Scientist: The target is an HNH nuclease domain-containing protein from Mycobacteriaceae.

Target sequence: MLGDSMITEGGRTHRGSRPLPLRVDPVEHADEIVRFQRRIVVGPLDTDCHVWSGGLSDDGYGVFRITRGGVRHVVRTSRYALALSLNGSVLEPHIHALHECDNPICVRITSAEDFVRGSGVHLVGGDRRDNMRRMARMRRGGGRRAILTRDAGAVSRAERSRALRAAVVDGWDAELVAAALLGAGQPTLW

Starting minibinder: QAAELLKFLQDPENRKAFILYFYKLKGIKVEDDNDEFDTDDLEQFSEEKVLEGWEKFKKEYLQ

Backbone model:
């Protein structure tokens, strides 16, 4: 056993894929939450993503830097957003923040009302197994399979994320946002 | 001043050196010195505190 902490790509540990437990309390972490929210750009339509405009990892996910127990951590923005939605409860390591909108830098948590309205599904939290079963029964989000077939590389994802961040940093530009979502992962359809 | 620090931070080696120094000043542990350091690391602190750290850094390393 190496004995040291392990950090995954976009996570805290170098040696595993499991993130650390994360708690974001609306009172204790109020200043941190303001810092996080300041980097979120909300699109004009009720179906638009909430796009992270801060730091990005080399593989194209949003990252946010926090301190816990006197230690610096770099966490994925989607995981931070999910933990924030738990209103002070701990987000356990096995619960994942899944991008049903196919946007790796989206930080929008999907509400129950969003589900009722249809295609406005963004981040969904849950047990990996539960999410797979839920998607298979209700409807197939095209995103997971489409991403794997059209935009599988970390470099392509990173290029798309940087383009999308650039499309919103000085204000939401709908044409540039649409172009960024099609990015280097342009569908193979002609 | 703020502009002087921002210019210093444009160089990646300078940026890493100052950020590690500042975290040490704050008693915050960095578990992997080979991690990526960016000016975003400083955003969790007030500008006033960062500039105080900058003045100390200059006295220790740049005089």
């Amino acid at each position: 056993m190496l004995g040291d902490s392990m950090i995954t790509e976009g996570g805290r540990t170098h040696r595993g894929s499991r993130p650390l437990p994360l708690r974001v309390d609306p009172v204790e972490h109020a200043d941190e939450i303001v810092r996080f929210q300041r980097r979120i750009v909300v699109g004009p339509l009720d179906t638009d993503c909430h796009v992270w405009s801060g730091g990005l990892s080399d593989d194209g996910y949003g990252v946010f830097r926090i301190t816990r127990g006197g230690v610096r951590h770099v966490v994925r923005t989607s995981r931070y957003a999910l933990a924030l939605s738990l209103n002070g409860s701990v987000l356990e390591p096995h619960i994942h923040a899944l991008h049903e909108c196919d946007n790796p830098i989206c930080v929008r948590i999907t509400s129950a009302e969003d589900f009722v309205r249809g295609s406005g599904v963004h981040l969904v939290g849950g047990d990996r197994r539960d999410n797979m079963r839920r998607m298979a029964r209700m409807r197939r989000g095209g995103g997971r399979r489409a991403i794997l077939t059209r935009d599988a590389g970390a470099v392509s994802r990173a290029e798309r994320s940087r383009a999308l961040r650039a499309a919103v940093v000085d204000g939401w530009d709908a044409e540039l946002v649409a172009a960024a979502l099609l990015g280097a992962g342009q569908p193979t359809l002609w | 001043q703020a502009a002087e620090l921002l210019k210093f931070l444009q160089d990646p080696e300078n940026r890493k050196a100052f950020i590690l120094y500042f975290y040490k000043l704050k008693g915050i542990k960095v578990e992997d010195d080979n991690d990526e350091f960016d000016t975003d690391d400083l955003e969790q602190f007030s500008e006033e505190k960062v500039l105080e750290g900058w003045e100390k850094f200059k006295k220790e390393y740049l005089q």

Colleague: The structures here are all modelled, so every effect on binding is a prediction and not a measurement.

Scientist: What does K29Y/D40Y do? The binder's K29, in a loop, lies against target V71 and makes backbone hydrogen bonds with target G70 and R72. Its D40, in helix 3, forms a salt bridge with target R65.

Colleague: The pair is predicted to weaken binding greatly, so the starting design remains the running best. The model cannot place this mutant reliably. Tyrosine cannot replace aspartate's charge beside an arginine, which may matter, but the two swaps are not separated.

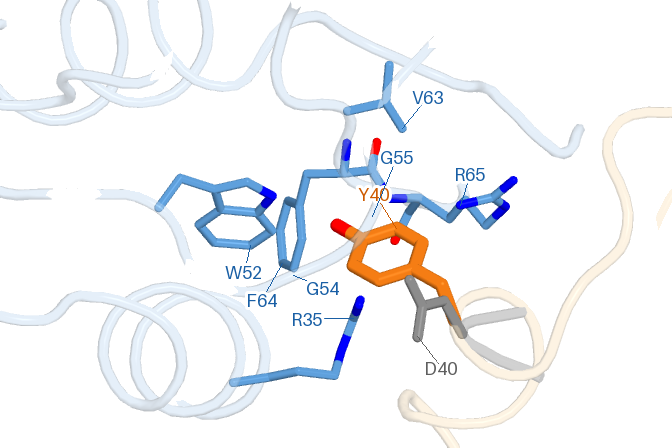
D40Y laid onto the earlier pose near target R35, F64 and R65, with the old side chain gray, the new one orange and target residues blue. These views use one predicted model apiece and draw its polar contacts as dashes; the text follows the consensus of the predictions, so the two can differ.

Scientist: And E31P/D33T/Q44E? All are in binder loops. E31 rests on target V71, D33 has no steady partner, and Q44 touches target R35 and hydrogen-bonds to target T67.

Colleague: This mutant is more likely to bind, by the model, and becomes the running best. The pose shifts, and E44 forms salt bridges with target R35 and R72, while P31 and T33 only graze target R72 and R65, respectively. Binder Y23 gains a hydrogen bond to R72, and binder D35 settles against target S57 and V63, though binder I28 and V30 lose some packing. A carboxylate between arginines is a plausible reason, and proline may stiffen the loop, but no single swap can take the credit.

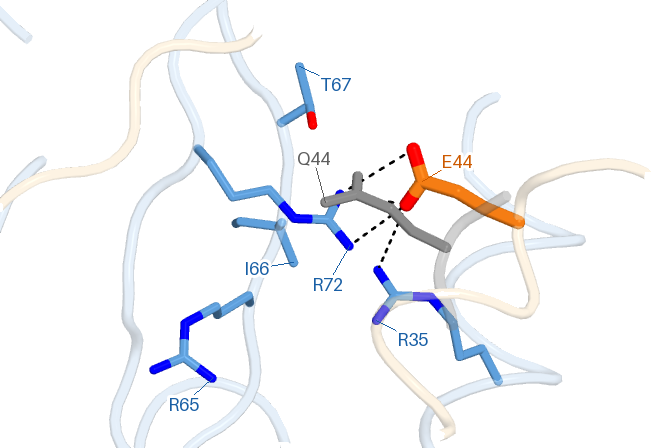
Q44E with target R35, R65, T67 and R72.

Scientist: What about D35E/D38E/D41E, which keeps the charges but lengthens the side chains? Besides that packing, binder D35 has a backbone hydrogen bond to target R65. Binder D38, in the same loop, pairs with target R39 and touches G54. Binder D41, in helix 3, pairs with target R65 and has a backbone hydrogen bond to R72.

Colleague: The modelled interaction gets much weaker. E35 keeps its contacts and reaches target V74, and E41 forms salt bridges with R65 and R72. However, E38 loses the bridge to R39, and binder D40 comes off target F64. I infer that reach matters here as well as charge.

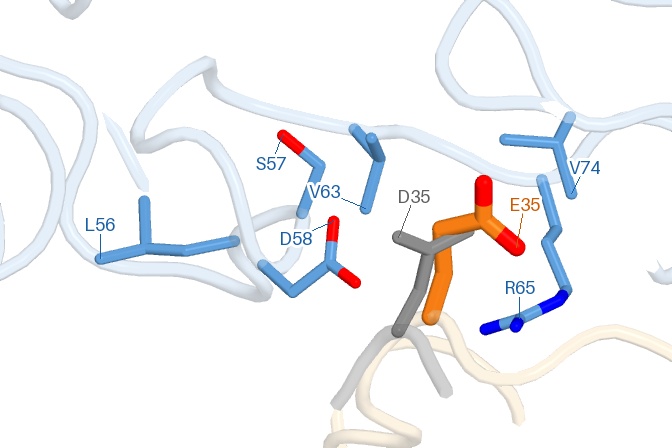
D35E with target S57, V63, R65 and V74.

Scientist: Take Y23W/I28M/E43M. Binder Y23, in helix 2, and I28, in a loop, both lean on target R72, with Y23 also hydrogen-bonding to it. Binder E43, in helix 3, touches target R35 and forms a salt bridge with R39.

Colleague: That is computed to be strongly unfavorable. W23 lies against target R65 and R72, M28 still touches R72, and M43 still touches R35. The hydrogen bond from position 23 and the salt bridge from 43 are gone, and binder D40 switches its bridge from R35 to R39. Greasy side chains may be a poor trade for charge pairing on this arginine-rich surface.

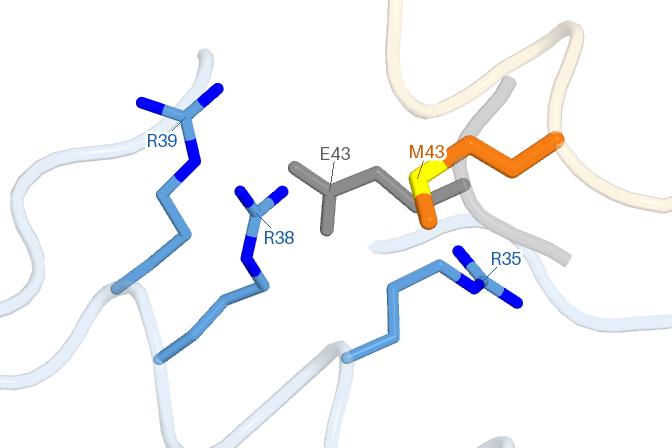
E43M with target R35, R38 and R39.

Scientist: How does D35A/E44Q fare? Binder D35 sits against target S57 and V63, and binder E44 bridges target R35 and R72.

Colleague: It is far less likely to bind, by the model, and no dependable pose emerges. Both swaps remove a negative charge, and alanine also offers less to pack with. That fits a role for E44 in the earlier gain, without isolating it.

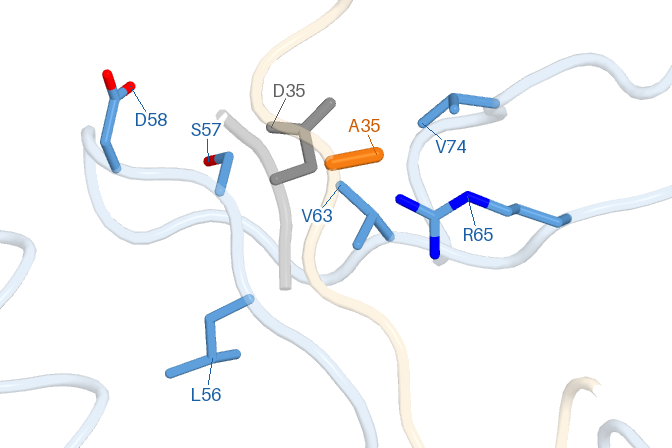
D35A laid onto the earlier pose near target S57, V63 and R65.

Scientist: Next is Y23E/K29I/E44Y. On the binder, Y23 hydrogen-bonds to target R72, K29 pairs with that residue backbone to backbone, and E44 has its salt bridges to target R35 and R72.

Colleague: These are predicted to be highly deleterious together. The placement is too uncertain to read contacts from. All three positions engage R72, so the mutant may disturb that anchor from several sides at once.

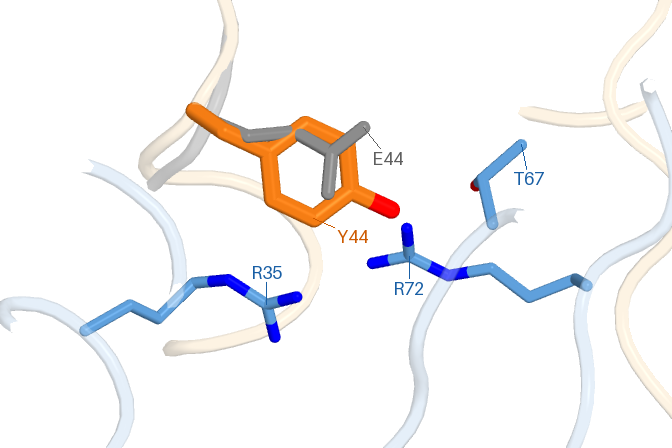
E44Y laid onto the earlier pose near target R35, T67 and R72.

Scientist: And K29L/N34S/F37Y, all in binder loops? K29 has that backbone bond to target R72, N34 just brushes target D58, and F37 rests on target R65.

Colleague: Predicted binding weakens sharply. The pose shifts: L29 makes backbone bonds with target G70 and R72 and touches V71, S34 has no steady partner, and Y37 lies on R72 instead of R65. Binder I28 and V30 regain packing, but binder D35 leaves target S57 and V63, and binder Y23 loses its hydrogen bond. This resembles the starting arrangement, so the mutant may undo the earlier repositioning.

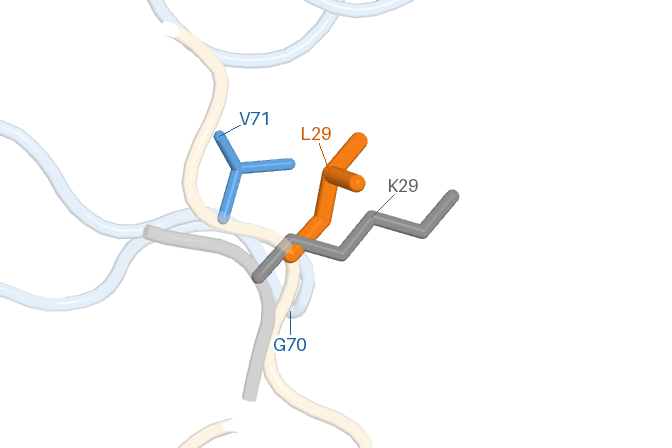
K29L with target G70 and V71.

Scientist: What happens with I28L/D35E? Binder I28 touches target R72, and binder D35 touches target S57 and V63.

Colleague: The modelled interaction becomes far weaker, with no trustworthy pose, although both swaps are chemically conservative. D35E has now appeared in two poor mutants, which casts suspicion on the longer side chain, but it had company both times.

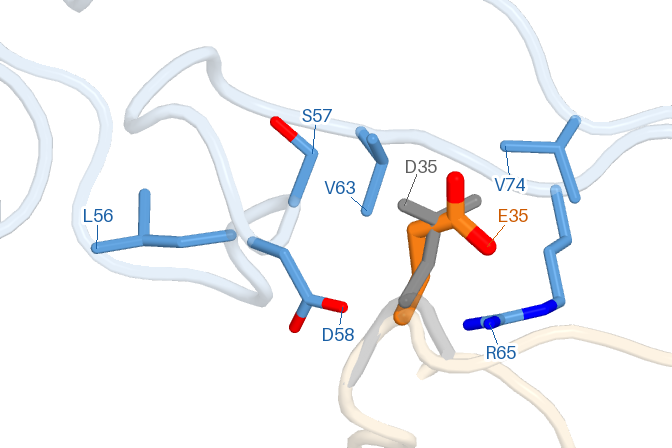
D35E with target L56, S57, V63 and R65.

Scientist: Then D35Y alone? It puts a ring where the binder's aspartate meets target S57 and V63, beside the backbone bond to target R65.

Colleague: That swap is computed to be very unfavorable, and the model finds no convincing placement. Here the loss belongs to position 35 itself. A short, acidic side chain probably suits this spot near R65, and tyrosine is neither.

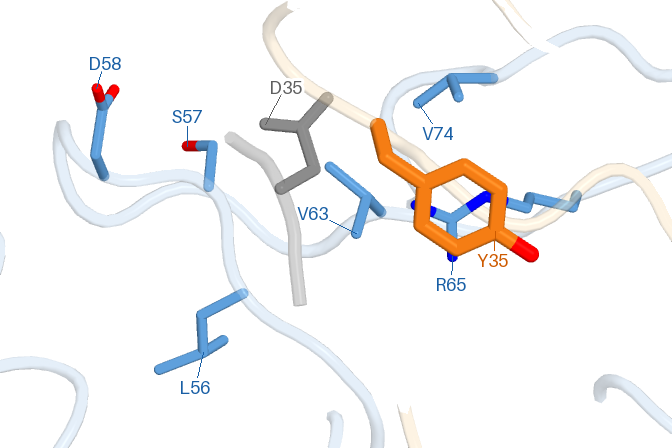
D35Y laid onto the earlier pose near target S57, V63, R65 and V74.

Scientist: How about I28Q/T39W/E43N? Binder I28 leans on target R72. In helix 3, binder T39 hydrogen-bonds to target R39, and binder E43 pairs with the same arginine and touches target R35.

Colleague: The model makes this mutant much less likely to bind and leaves its pose unresolved. Tryptophan lacks threonine's hydroxyl and asparagine lacks glutamate's charge, so the hold on R39 could suffer twice over. The more polar residue at 28 may contribute too.

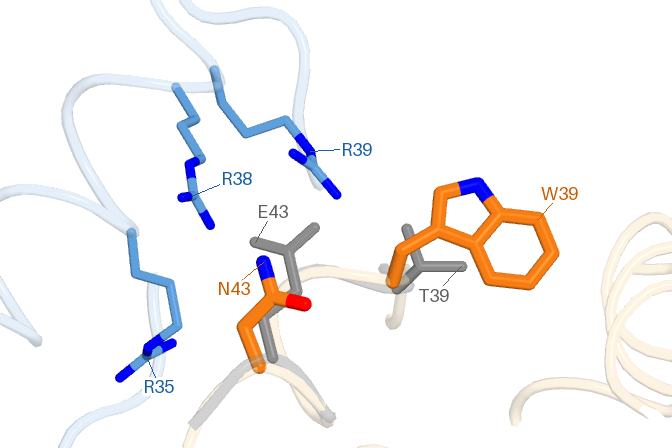
E43N and T39W laid onto the earlier pose near target R35, R38 and R39.

Scientist: And Y23E/D35F? Binder Y23 packs against and hydrogen-bonds to target R72, while binder D35 lies against target S57 and V63.

Colleague: It is predicted to weaken binding, though less severely than the other setbacks so far. E23 forms salt bridges with target R65 and R72, and F35 packs against target V63, R65 and V74. Binder residues 29 to 31 gain packing, but binder E36 loses a backbone bond to R65, and D38 and D40 come off target G54 and F64. So a ring can fit at 35, but seemingly at the expense of the acidic stretch that follows. The new bridges may offset part of that.

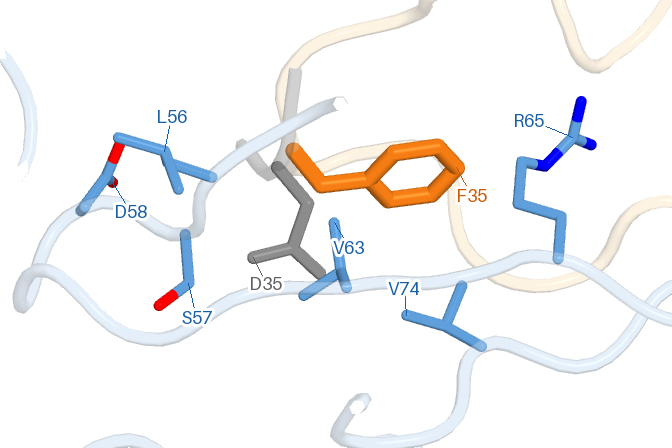
D35F with target S57, V63, R65 and V74.

Scientist: What of D35S/F37D/E44K? Binder D35 contacts target S57 and V63, binder F37 lies on target R65, and binder E44 pairs with target R35 and R72.

Colleague: The set is predicted to be severely deleterious, and no reliable complex forms in the model. Lysine at 44 would put a positive charge between arginines, a likely source of repulsion. Losing the acid at 35 and the ring at 37 could add to the damage.

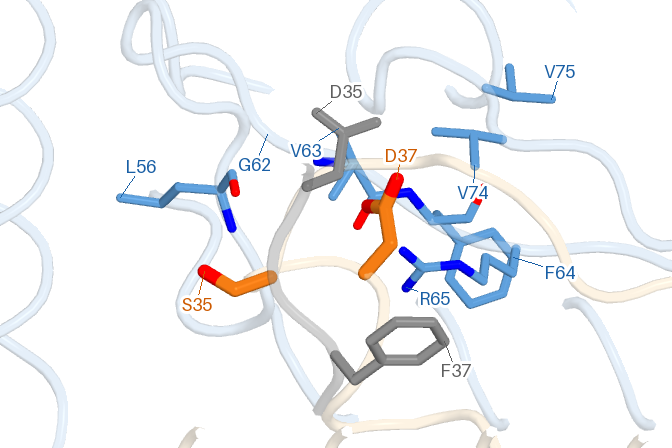
D35S and F37D laid onto the earlier pose near target V63, F64, R65 and V74.

Scientist: Now K49E/K59E. Both lysines are in the binder's helix 4, and neither has a steady contact with the target.

Colleague: The modelled interaction gets stronger, and this becomes the running best. Neither glutamate has a steady contact either. Elsewhere, binder I28 moves from target R72 to V71, V30 and P31 gain packing on R72 and V71, and D40 and E43 lose some on target R39 and R35. Those exchanges don't clearly explain the gain. A more negative binder may simply be drawn more strongly to this positive surface.

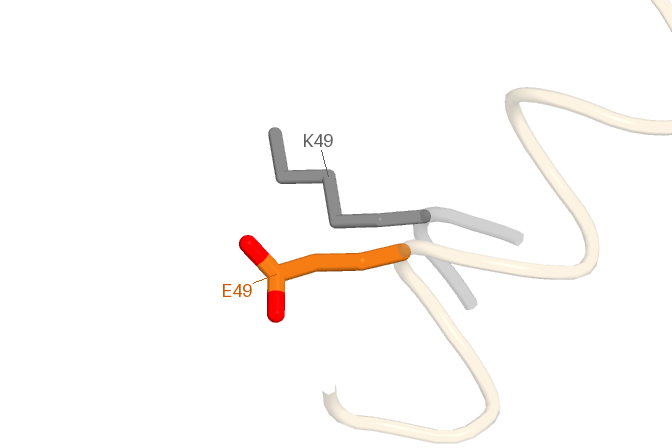
K49E, with no target residue close enough to be drawn.

Scientist: What does E43I do on that background? Binder E43 now forms salt bridges with target R38 and R39.

Colleague: By the model, binding becomes far less likely. I43 touches target R35 but cannot keep either bridge. Binder D40 picks up a bridge to R39, while binder residues 28 to 30 lose contacts with target G70, V71 and R72. This single swap suggests that the charge at 43 matters, in line with the poor mutants carrying methionine or asparagine there.

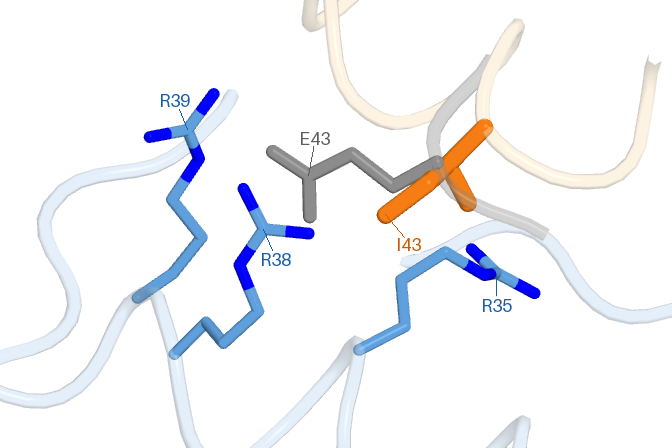
E43I with target R35, R38 and R39.

Scientist: And Y23L? The binder's tyrosine packs against target R72 and hydrogen-bonds to it.

Colleague: Leucine is predicted to be beneficial and joins the running best. L23 keeps the packing without the hydrogen bond. Binder I28 returns from target V71 to R72, K29 gains contact with V71, and D40 regains contact with target R39. The hydrogen bond appears dispensable, and a compact nonpolar side chain may let its neighbors settle better. Tryptophan and glutamate appeared here only alongside other swaps, so that comparison is loose.

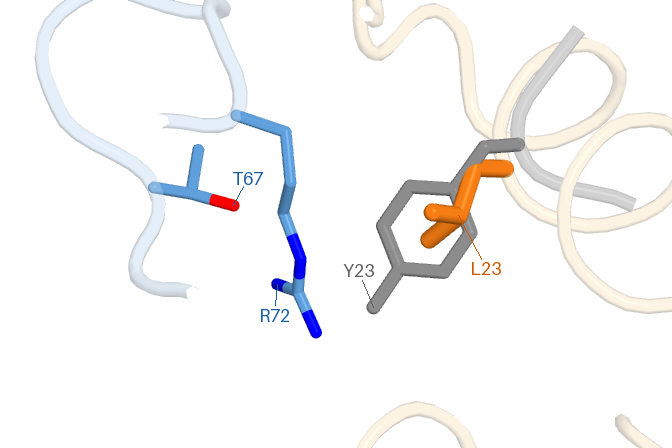
Y23L with target T67 and R72.

Scientist: What about T39H? The binder's threonine, in helix 3, hydrogen-bonds to target R39.

Colleague: It is computed to be markedly unfavorable. H39 has no steady partner, and the pose shifts. Binder D38 gains a salt bridge with target R65, but D35 leaves target S57 and V63, and binder E36 ends up near the like-charged target D58. The small hydroxyl side chain probably helps hold the acidic stretch in register.

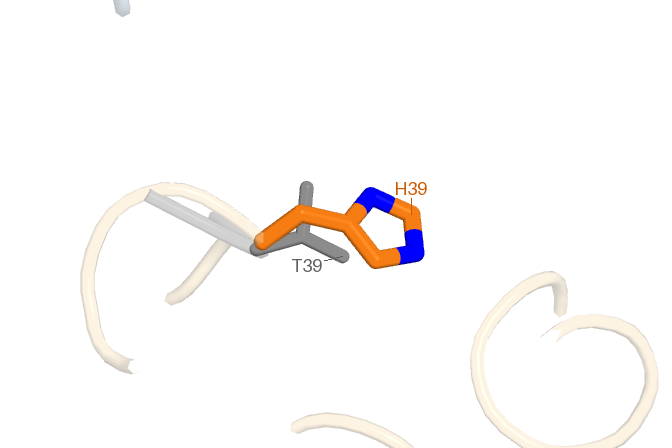
T39H, with the old binder laid onto the new pose and no target residue close enough to be drawn.

Scientist: Which design comes out best overall?

Colleague: The one carrying Y23L/E31P/D33T/Q44E/K49E/K59E. It is predicted to bind far better than the start, with a confidently modelled interface.

Final sequence: QAAELLKFLQDPENRKAFILYFLKLKGIKVPDTNDEFDTDDLEEFSEEEVLEGWEKFKEEYLQ

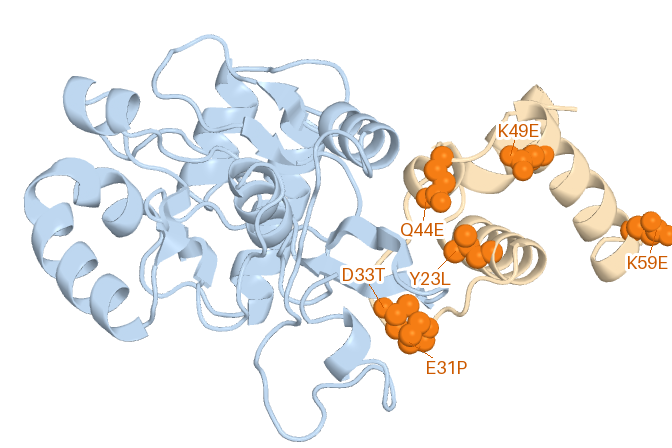
The whole final complex, with the target pale blue, the binder pale orange and side chains that differ from the start as orange spheres.

Scientist: So what does this target want from a binder?

Colleague: The predictions favor well-placed acids facing its arginines. Binder D38, D40, E43 and E44, helped by the hydrogen bond from T39, engage the target's helical patch of R35, R38 and R39. Binder D41 pairs with target R65 and R72, and E44 also reaches R72. Binder E36 pairs with target R165 and bonds to the backbone of L56, while a short aspartate at 35 fits against target S57 and V63.

Nonpolar contacts complete the interface: binder L23, I28 and V30 on target R72, P31 on V71, and F37 on R65, with K29 bonding backbone to backbone with target G70 and R72. Extra negative charge in helix 4 also appears helpful. The predictions argue against replacing D35, removing the charge at 43 or putting a larger side chain at 39. From combined swaps only, they also caution against lengthening the interface aspartates or giving up the acid at 44.